# Designing an antibody interface against YgiN

The target was the quinol monooxygenase YgiN from Pseudomonadota: MTIIVAGKLLLKAGMREEFIEKSIPAILLARQNKACVDFSVSPDSVDANRVNIFEQWTTEEALTKFRDSGPESDTLSMVEVVDIKEFTL

The starting binder was an antibody Fv: VH: QVQLVQSGSELKKPGASVKVSCKASGYDFKDYKMNWVRQAPGQGLEWMGWILAGMGKSTYAQGFTGRFVFSLDTSVSTAYLQISSLKAEDTAVYYCARDRTSMYFYTTYSSGMGVWGQGTTVTVSS VL: DIQMTQSPSTLSASVGDRVTITCRASQSISTWLAWYQQKPGKAPKLLIYKAKFLESGVPSRFSGSGSGTEFTLTISSLQPDDFATYYCQQGYEEPLTFGQGTKLEIK

Predicted starting complex, target first:
């Protein structure tokens, strides 16, 4: 089974670098999970207020556990638009 | 330990307004979506919409885009439902319910409503 | 809007029975399906989230399965505390929608 989570976040002006820095603990935790093939939070090359999200997971169980037990974050206040989708292949 | 405590039952006349409160405790209020769910007497559950406390954004189901307003007071971790111009058909139990948190990246999906308030009965009669 | 249809509407069963309740979505919702139990005068209680995951504190005799458009809630050995109304709810897209409910009665 392959689960892709992908899309974009639009952030408040000037918040992108702080957002990415605060995301690093979650990225590292996900990448240590054997069911996580990849997990990235990347700056967009065109829109300075945009980050691009990509996740690939091999099991729904591991993704669900990660979502339930991941570190709390105060990054929601930096986000204006969430456009992220999940695809099962 | 996670709790949602709603305000008490209301008896109202048609045309009046009501404001139902839902006080949250035991978790970080800004990290979760708060759903509002209606149940008319003898009927099933009906989703009214939600408010995402961390972003301050609301979505209303189509039948609830007029007289129904969701709001928050984050300083006291409380969500509100205001219903104006009450009609007899608004008679129901109104629930607040916290959606599960996965990650902030999943705000457009619901994996389920894990914590519910006790419900507030609003009765509208002449 | 995604319509959720439960069957049966009413189910009579005895303590110890294995019961199955089904929920059908009008279009694919992947695995974004929750099951709730509600007793008279009480708020609903989440049993199953994401089609198959058991909520904390819910007895293991409850299980969920399915994906796409067809989903089932199973109680492997019915207990007296299980007589209630059960609802499914899709969480795939707004507006979120519930099934009409299945009333499980003692026979």
């Amino acid at each position: 089974m392959t689960i892709i989570v992908a899309g974009k976040l639009l952030l408040k002006a000037g918040m992108r670098e702080e957002f990415i820095e605060k995301s690093i603990p979650a990225i590292l935790l996900a990448r240590q999970n054997k069911a996580c093939v990849d997990f990235s939070v990347s700056p967009d090359s065109v829109d300075a207020n945009r980050v691009n999200i990509f996740e690939q997971w091999t099991t729904e169980e591991a993704l669900t556990k990660f979502r339930d037990s991941g570190p709390e974050s105060d990054t929601l206040s930096m986000v204006e638009v969430v456009d992220i989708k999940e695809f099962t292949l | 330990q996670v709790q949602l405590v709603q305000s008490g039952s209301e008896l109202k006349k048609p045309g009046a307004s009501v404001k139902v409160s839902c006080k949250a405790s035991g978790y970080d209020f800004k990290d979760y979506k708060m759903n509002w769910v209606r149940q008319a007497p003898g009927q099933g559950l009906e989703w009214m919409g939600w408010i995402l406390a961390g972003m301050g954004k609301s979505t209303y189901a189509q039948g609830f885009t007029g007289r129904f307003v969701f709001s928050l007071d984050t300083s006291v971790s409380t969500a509100y439902l205001q219903i104006s111009s009450l009609k007899a058909e608004d008679t129901a139990v109104y629930y607040c319910a916290r959606d599960r948190t996965s990650m902030y990246f999943y705000t457009t999906y619901s994996s389920g409503m894990g914590v519910w308030g006790q419900g507030t009965t609003v009765t509208v009669s002449s | 809007d995604i319509q959720m249809t439960q069957s049966p509407s009413t189910l009579s069963a005895s303590v110890g029975d294995r019961v199955t309740i089904t929920c059908r979505a009008s279009q694919s919702i992947s695995t974004w399906l929750a099951w709730y139990q509600q007793k008279p005068g009480k708020a609903p209680k989440l049993l199953i989230y994401k089609a198959k995951f058991l909520e904390s504190g819910v007895p293991s005799r409850f299980s969920g399965s399915g994906s796409g458009t067809e989903f089932t809630l199973t109680i492997s050995s019915l207990q007296p505390d299980d007589f209630a109304t059960y609802y499914c709810q899709q969480g795939y897209e707004e507006p979120l929608t519930f099934g009409q409910g299945t009333k499980l009665e003692i026979k």

The site ran from a largely helical stretch containing Glu60, Arg67 and Asp68, through a loop around Pro71, to a strand containing Val82 and Glu86. Binder residues carry H: (heavy chain) or L: (light chain), and target residues have no prefix. Numbering is sequential along each chain. All structures and outcomes here were computed, not measured.

## CDR-H3 and the light chain's acidic partners

Trial 1 changed H:methionine 103 to tryptophan and L:lysine 50 to histidine. The methionine had packed against Arg67, and the lysine had formed salt bridges with Glu60 and Glu86. The predicted verdict was a far worse binder. No reliable pose emerged, and either the added bulk or the lost charge could have been responsible.

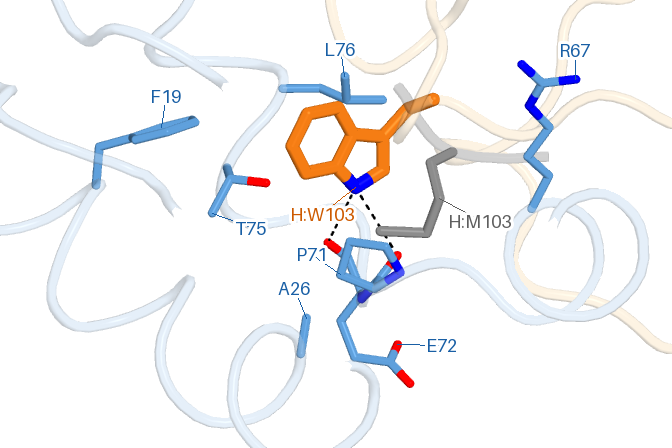
H:methionine 103 to tryptophan near Arg67 and Pro71, with the old side chain gray, the new one orange and target residues blue. Here and below, any dashes link polar atoms that lie close in one sampled model; some don't hold up in repeat predictions, and the text doesn't count them.

Trial 2 paired H:tyrosine 106 to arginine, where there had been no stable contact, with L:lysine 50 to asparagine at the same salt bridges. For this binder, predicted association was strongly disfavored. Again the model could not place the antibody with confidence. Both trials had removed a positive charge facing glutamates, suggesting a shared cause.

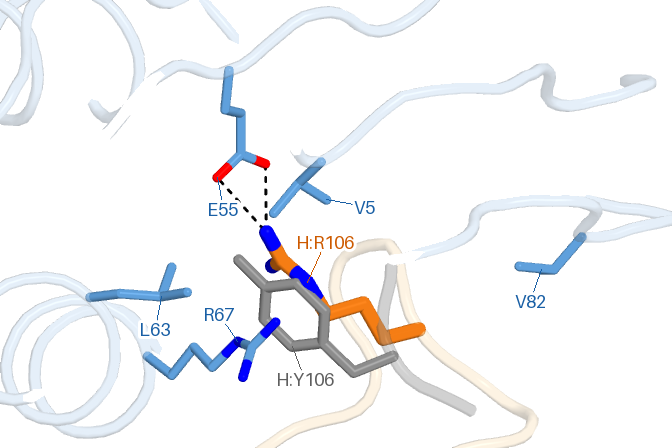
H:tyrosine 106 to arginine, with Val5, Glu55 and Arg67.

Trial 3 combined H:aspartate 31 to glutamate with H:tyrosine 106 to histidine. The aspartate had sat near the like-charged Glu72, while the tyrosine had no regular partner. According to the model, binding was essentially unaffected, and the edits were not kept. H:Glu31 grazed Asp74 and Leu76, and H:His106 hydrogen-bonded to Glu55 and packed against Arg67. Burying polar groups costs hydration, which may have offset these contacts.

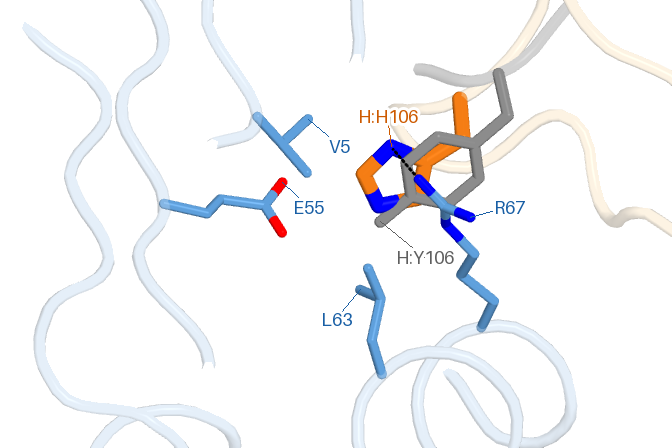
H:tyrosine 106 to histidine, with Glu55, Leu63 and Arg67.

Trial 4 changed H:arginine 100 to asparagine and H:tyrosine 104 to phenylalanine. The arginine had formed a salt bridge with Asp68, and the tyrosine had brushed Leu76. The prediction was a regression from the best design so far. H:Phe104 settled against Ala26, Gly70, Pro71 and Ser73, but the short, neutral H:Asn100 scarcely reached Asp68. The lost ion pair probably outweighed the packing.

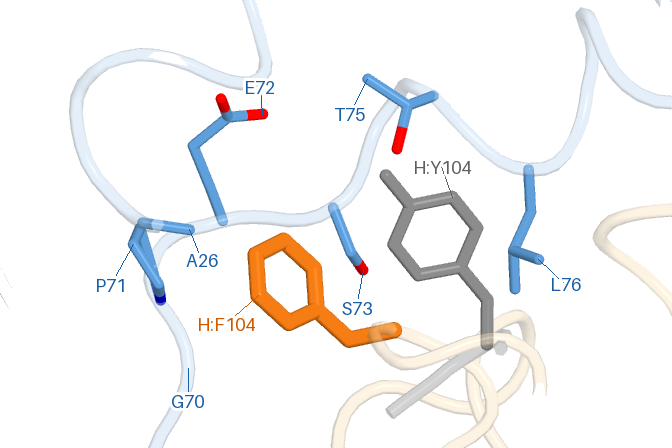
H:tyrosine 104 to phenylalanine, with Ala26, Pro71 and Ser73.

Trial 5 introduced H:tyrosine 32 to serine and L:phenylalanine 53 to leucine. The tyrosine had no lasting contact, whereas the phenylalanine had covered Glu60, Glu61 and Thr64. Predicted affinity fell. H:Ser32 also lacked a partner, and L:Leu53 only skimmed Thr64, suggesting that a flat ring covered this helix better.

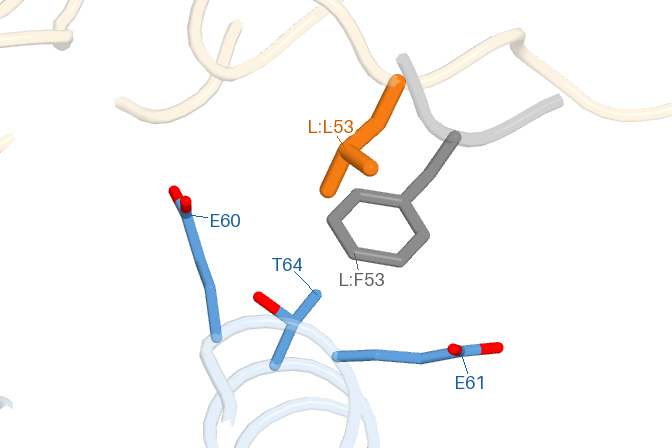
L:phenylalanine 53 to leucine, with Glu60, Glu61 and Thr64.

## The heavy chain along the target's central loop

Trial 6 made one edit, H:threonine 101 to isoleucine, at a residue lightly touching Arg67 and Asp68. Against the best design so far, the variant was predicted to bind tighter, and it was carried forward. The isoleucine held no consistent contact, so its own interactions did not explain the gain. It may have reshaped CDR-H3, since H:Ser102 now packed against Pro71 and H:Tyr106 against Val5 and Ile84.

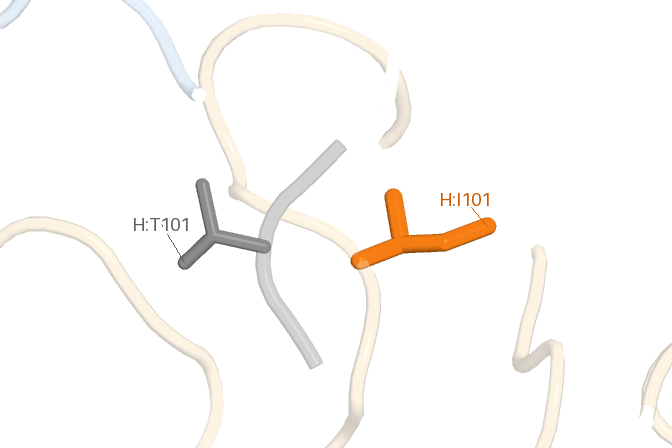
H:threonine 101 to isoleucine, with no target residue close enough to draw.

Trial 7 joined H:tyrosine 104 to asparagine with L:tryptophan 32 to phenylalanine. By then the tyrosine lay against Phe19, Pro71 and Leu76, and the tryptophan against Glu86. This was probably a better binder, and both edits were kept. The pose shifted: H:Asn104 lightly touched the stretch from Glu72 to Leu76, L:Phe32 stayed on Glu86, and H:Lys30 gained a salt bridge with Asp74. Smaller side chains may have allowed better seating, although neither edit was tested alone.

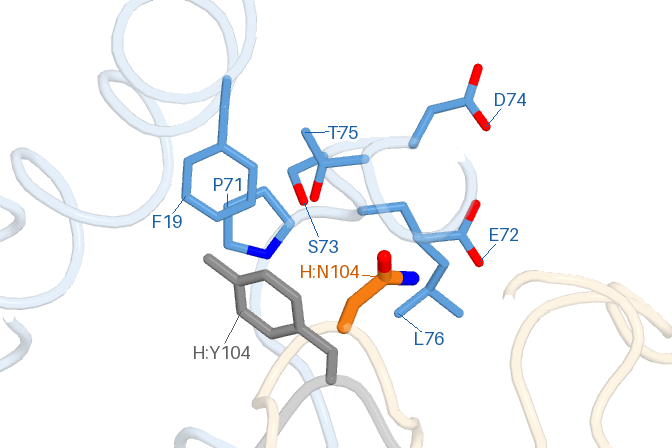
H:tyrosine 104 to asparagine, with Phe19, Pro71 and Leu76.

Trial 8 changed H:glycine 54 to glutamine, where the main chain had hydrogen-bonded to that of Ser77. Modelled association was heavily disfavored. The glutamine bonded to Asp74 and packed against Leu76, but the backbone bond disappeared. Glycine's small size and flexibility probably permitted that close approach.

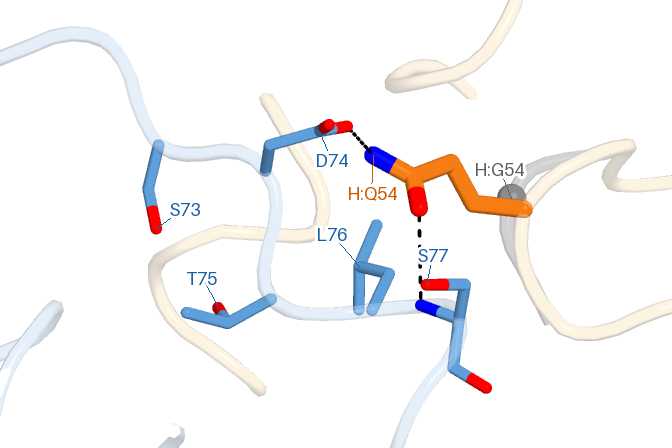
H:glycine 54 to glutamine, with Asp74, Leu76 and Ser77.

## The target's strand and the hydrophobic patch beside it

Trial 9 combined H:threonine 108 to asparagine with H:serine 111 to tyrosine. The threonine had packed against Val82 and Asp83 and bonded to the Ile84 backbone, while the serine had no steady partner. According to the model, binding increased, and this became the best design so far. H:Asn108 bonded to the backbones of Val82 and Ile84, H:Tyr111 to Arg67, and H:Asn104 to the Pro71 backbone. An amide both donates and accepts hydrogen bonds, which could suit an exposed strand, but either edit may have helped.

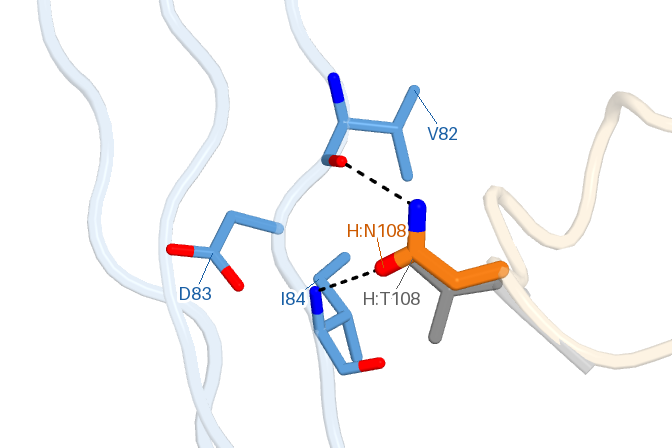
H:threonine 108 to asparagine, with Val82, Asp83 and Ile84.

Trial 10 changed H:methionine 55 to phenylalanine and H:tyrosine 111 to phenylalanine. The methionine had rested on Leu76, Val79 and Val82, and the tyrosine had bonded to Arg67. The pair was a predicted step backward. H:Phe55 extended its packing to Glu80 and Val81, while H:Phe111 touched Arg67 without a hydrogen bond. The rigid ring at H:55 may have fitted less well than methionine, though the edits could not be separated.

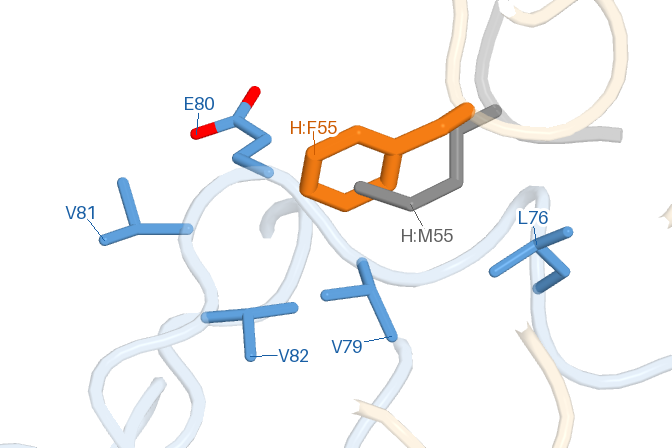
H:methionine 55 to phenylalanine, with Leu76, Val79 and Val82.

Trial 11 paired H:aspartate 28 to asparagine with H:tyrosine 106 to phenylalanine. The aspartate had no stable contact; the tyrosine now nestled among Leu9, Phe19, Leu76, Val79 and Val82 and bonded to Thr75. Predicted affinity held steady, and neither edit was retained. H:Asn28 grazed Glu72, and H:Phe106 preserved the hydrophobic packing, suggesting that the hydroxyl contributed little.

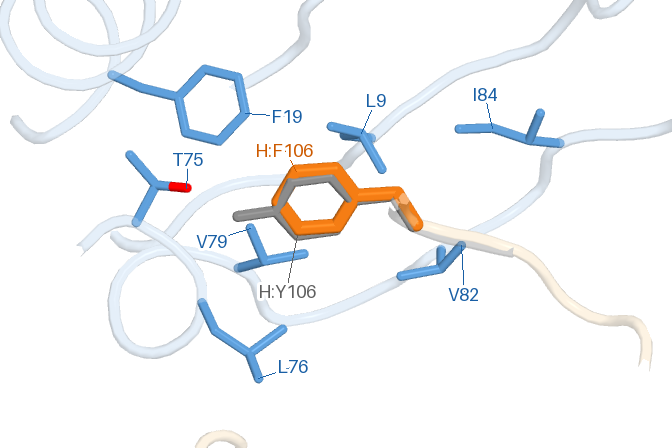
H:tyrosine 106 to phenylalanine, with Leu9, Phe19, Thr75 and Val82.

Trial 12 changed H:asparagine 108 to arginine and H:tyrosine 109 to valine. Both residues had bonded to the strand's backbone, and the tyrosine had also packed against Lys85 and Glu86. The variant was expected to bind far more weakly. No dependable pose was found, plausibly because neighboring anchors on the strand were replaced together.

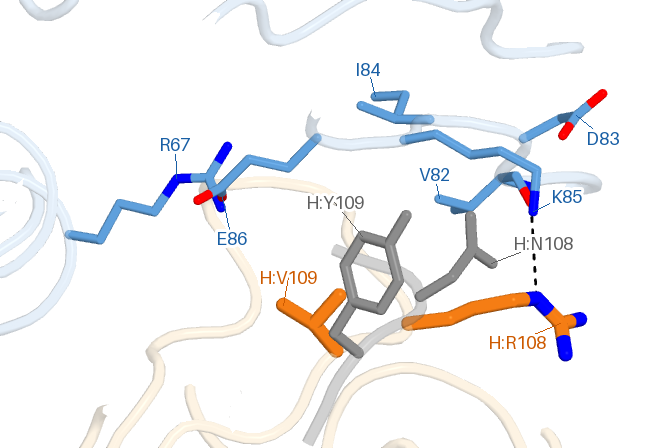
H:asparagine 108 to arginine and H:tyrosine 109 to valine, with Val82, Ile84, Lys85 and Glu86.

Trial 13 combined H:tyrosine 106 to asparagine, in the hydrophobic patch, with L:lysine 50 to isoleucine, between Glu60 and Glu86. The model indicated a much worse binder. H:Asn106 reached only Leu9 and Val82, and L:Ile50 touched Glu60 without any salt bridge. Lost packing and lost charge pairing could both have contributed.

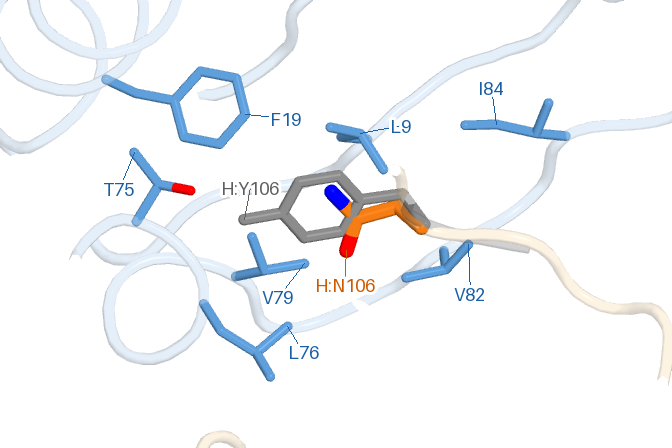
H:tyrosine 106 to asparagine, with Leu9, Phe19, Leu76 and Val82.

Trial 14 introduced H:tyrosine 109 to glycine and L:tyrosine 49 to phenylalanine. The former had gripped Lys85 and Glu86, and the latter had rested on Thr64. Computed association was disfavored relative to the best design so far. L:Phe49 kept its contact, but H:Gly109 held none and H:Asn108 stopped packing against Val82. The missing ring at H:109 was the likelier cause.

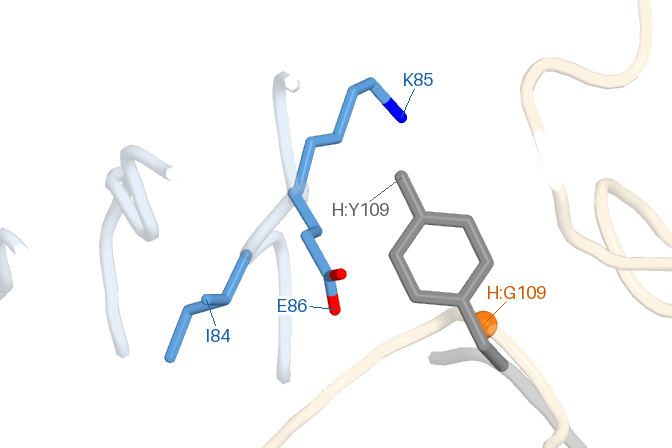
H:tyrosine 109 to glycine, with Ile84, Lys85 and Glu86.

## The helix around Arg67

Trial 15 changed H:phenylalanine 105 to tyrosine and H:tyrosine 111 to aspartate. The phenylalanine had packed against Phe66, Arg67 and Pro71, and the tyrosine had bonded to Arg67. The model left binding about the same, so the edits were dropped. H:Tyr105 stayed on Phe66 and Arg67 and bonded to the Gly70 backbone, while H:Asp111 found no steady partner. Either gain and loss balanced, or the bond from H:Tyr111 mattered little.

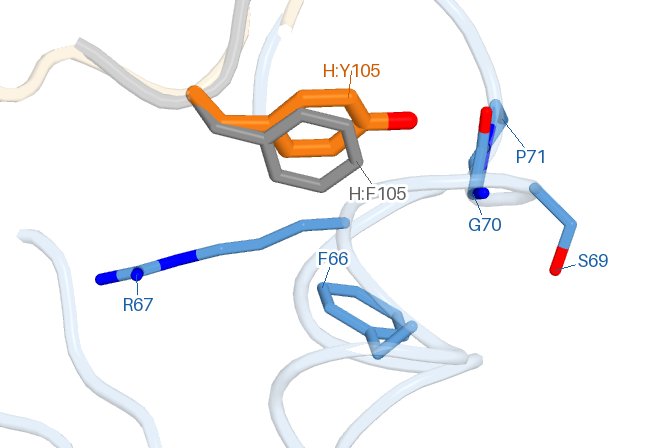
H:phenylalanine 105 to tyrosine, with Phe66, Arg67 and Gly70.

Trial 16 paired H:arginine 100 to leucine with L:phenylalanine 53 to glutamine. The arginine had been paired with Asp68, and the ring had lain over Glu60 and Glu61. The prediction was a regression. H:Leu100 and L:Gln53 made only glancing contact with Asp68 and Glu61, respectively, and L:Lys52 lost its salt bridge with Glu60. As in trials 4 and 5, charge and ring coverage seemed to matter along this helix.

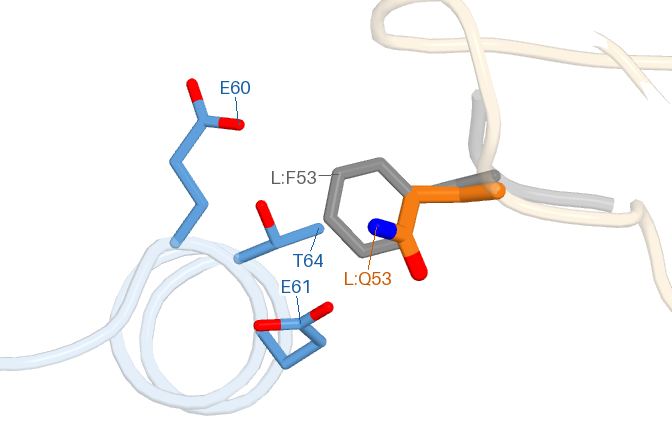
L:phenylalanine 53 to glutamine, with Glu60, Glu61 and Thr64.

## What the target wants from a binder

The best design overall came from trial 9 and carried H:Ile101, H:Asn104, H:Asn108, H:Tyr111 and L:Phe32. It had a confidently modelled interface and was predicted to bind far better than the start.

Its sequence was: VH: QVQLVQSGSELKKPGASVKVSCKASGYDFKDYKMNWVRQAPGQGLEWMGWILAGMGKSTYAQGFTGRFVFSLDTSVSTAYLQISSLKAEDTAVYYCARDRISMNFYTNYSYGMGVWGQGTTVTVSS VL: DIQMTQSPSTLSASVGDRVTITCRASQSISTFLAWYQQKPGKAPKLLIYKAKFLESGVPSRFSGSGSGTEFTLTISSLQPDDFATYYCQQGYEEPLTFGQGTKLEIK

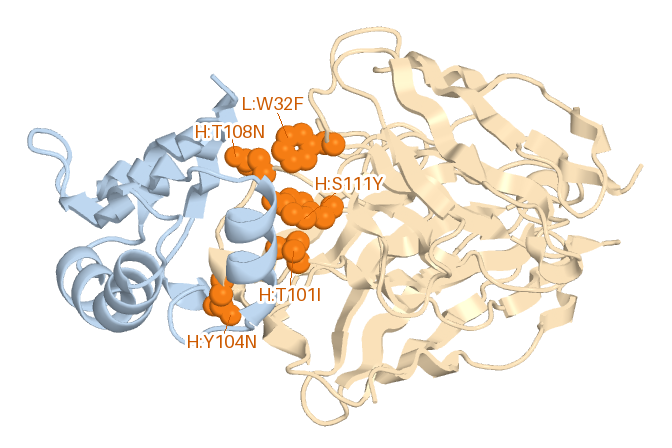
The final complex, with the target pale blue, the binder pale orange and side chains differing from the start as orange spheres.

The predictions favored positive charges facing the acidic residues: L:Lys50 at Glu60 and Glu86, and H:Arg100 at Asp68. They favored aromatic rings at H:106 in the hydrophobic patch, H:105 beside Phe66, H:109 over Lys85 and Glu86, and L:53 on the helix. Compact amides at H:104 and H:108 suited the exposed backbone, while H:Gly54 and H:Met55 fitted the surface around Leu76 and Ser77. Isoleucine at H:101 helped, perhaps indirectly.

The predictions argued against neutralizing those charges, removing those rings or crowding H:54 with a side chain like glutamine. Most edits came in pairs, so the evidence was clearest at H:54 and H:101, which were tested alone. Throughout, added contacts did not guarantee better predicted binding, especially when they came at the cost of a salt bridge or backbone hydrogen bond.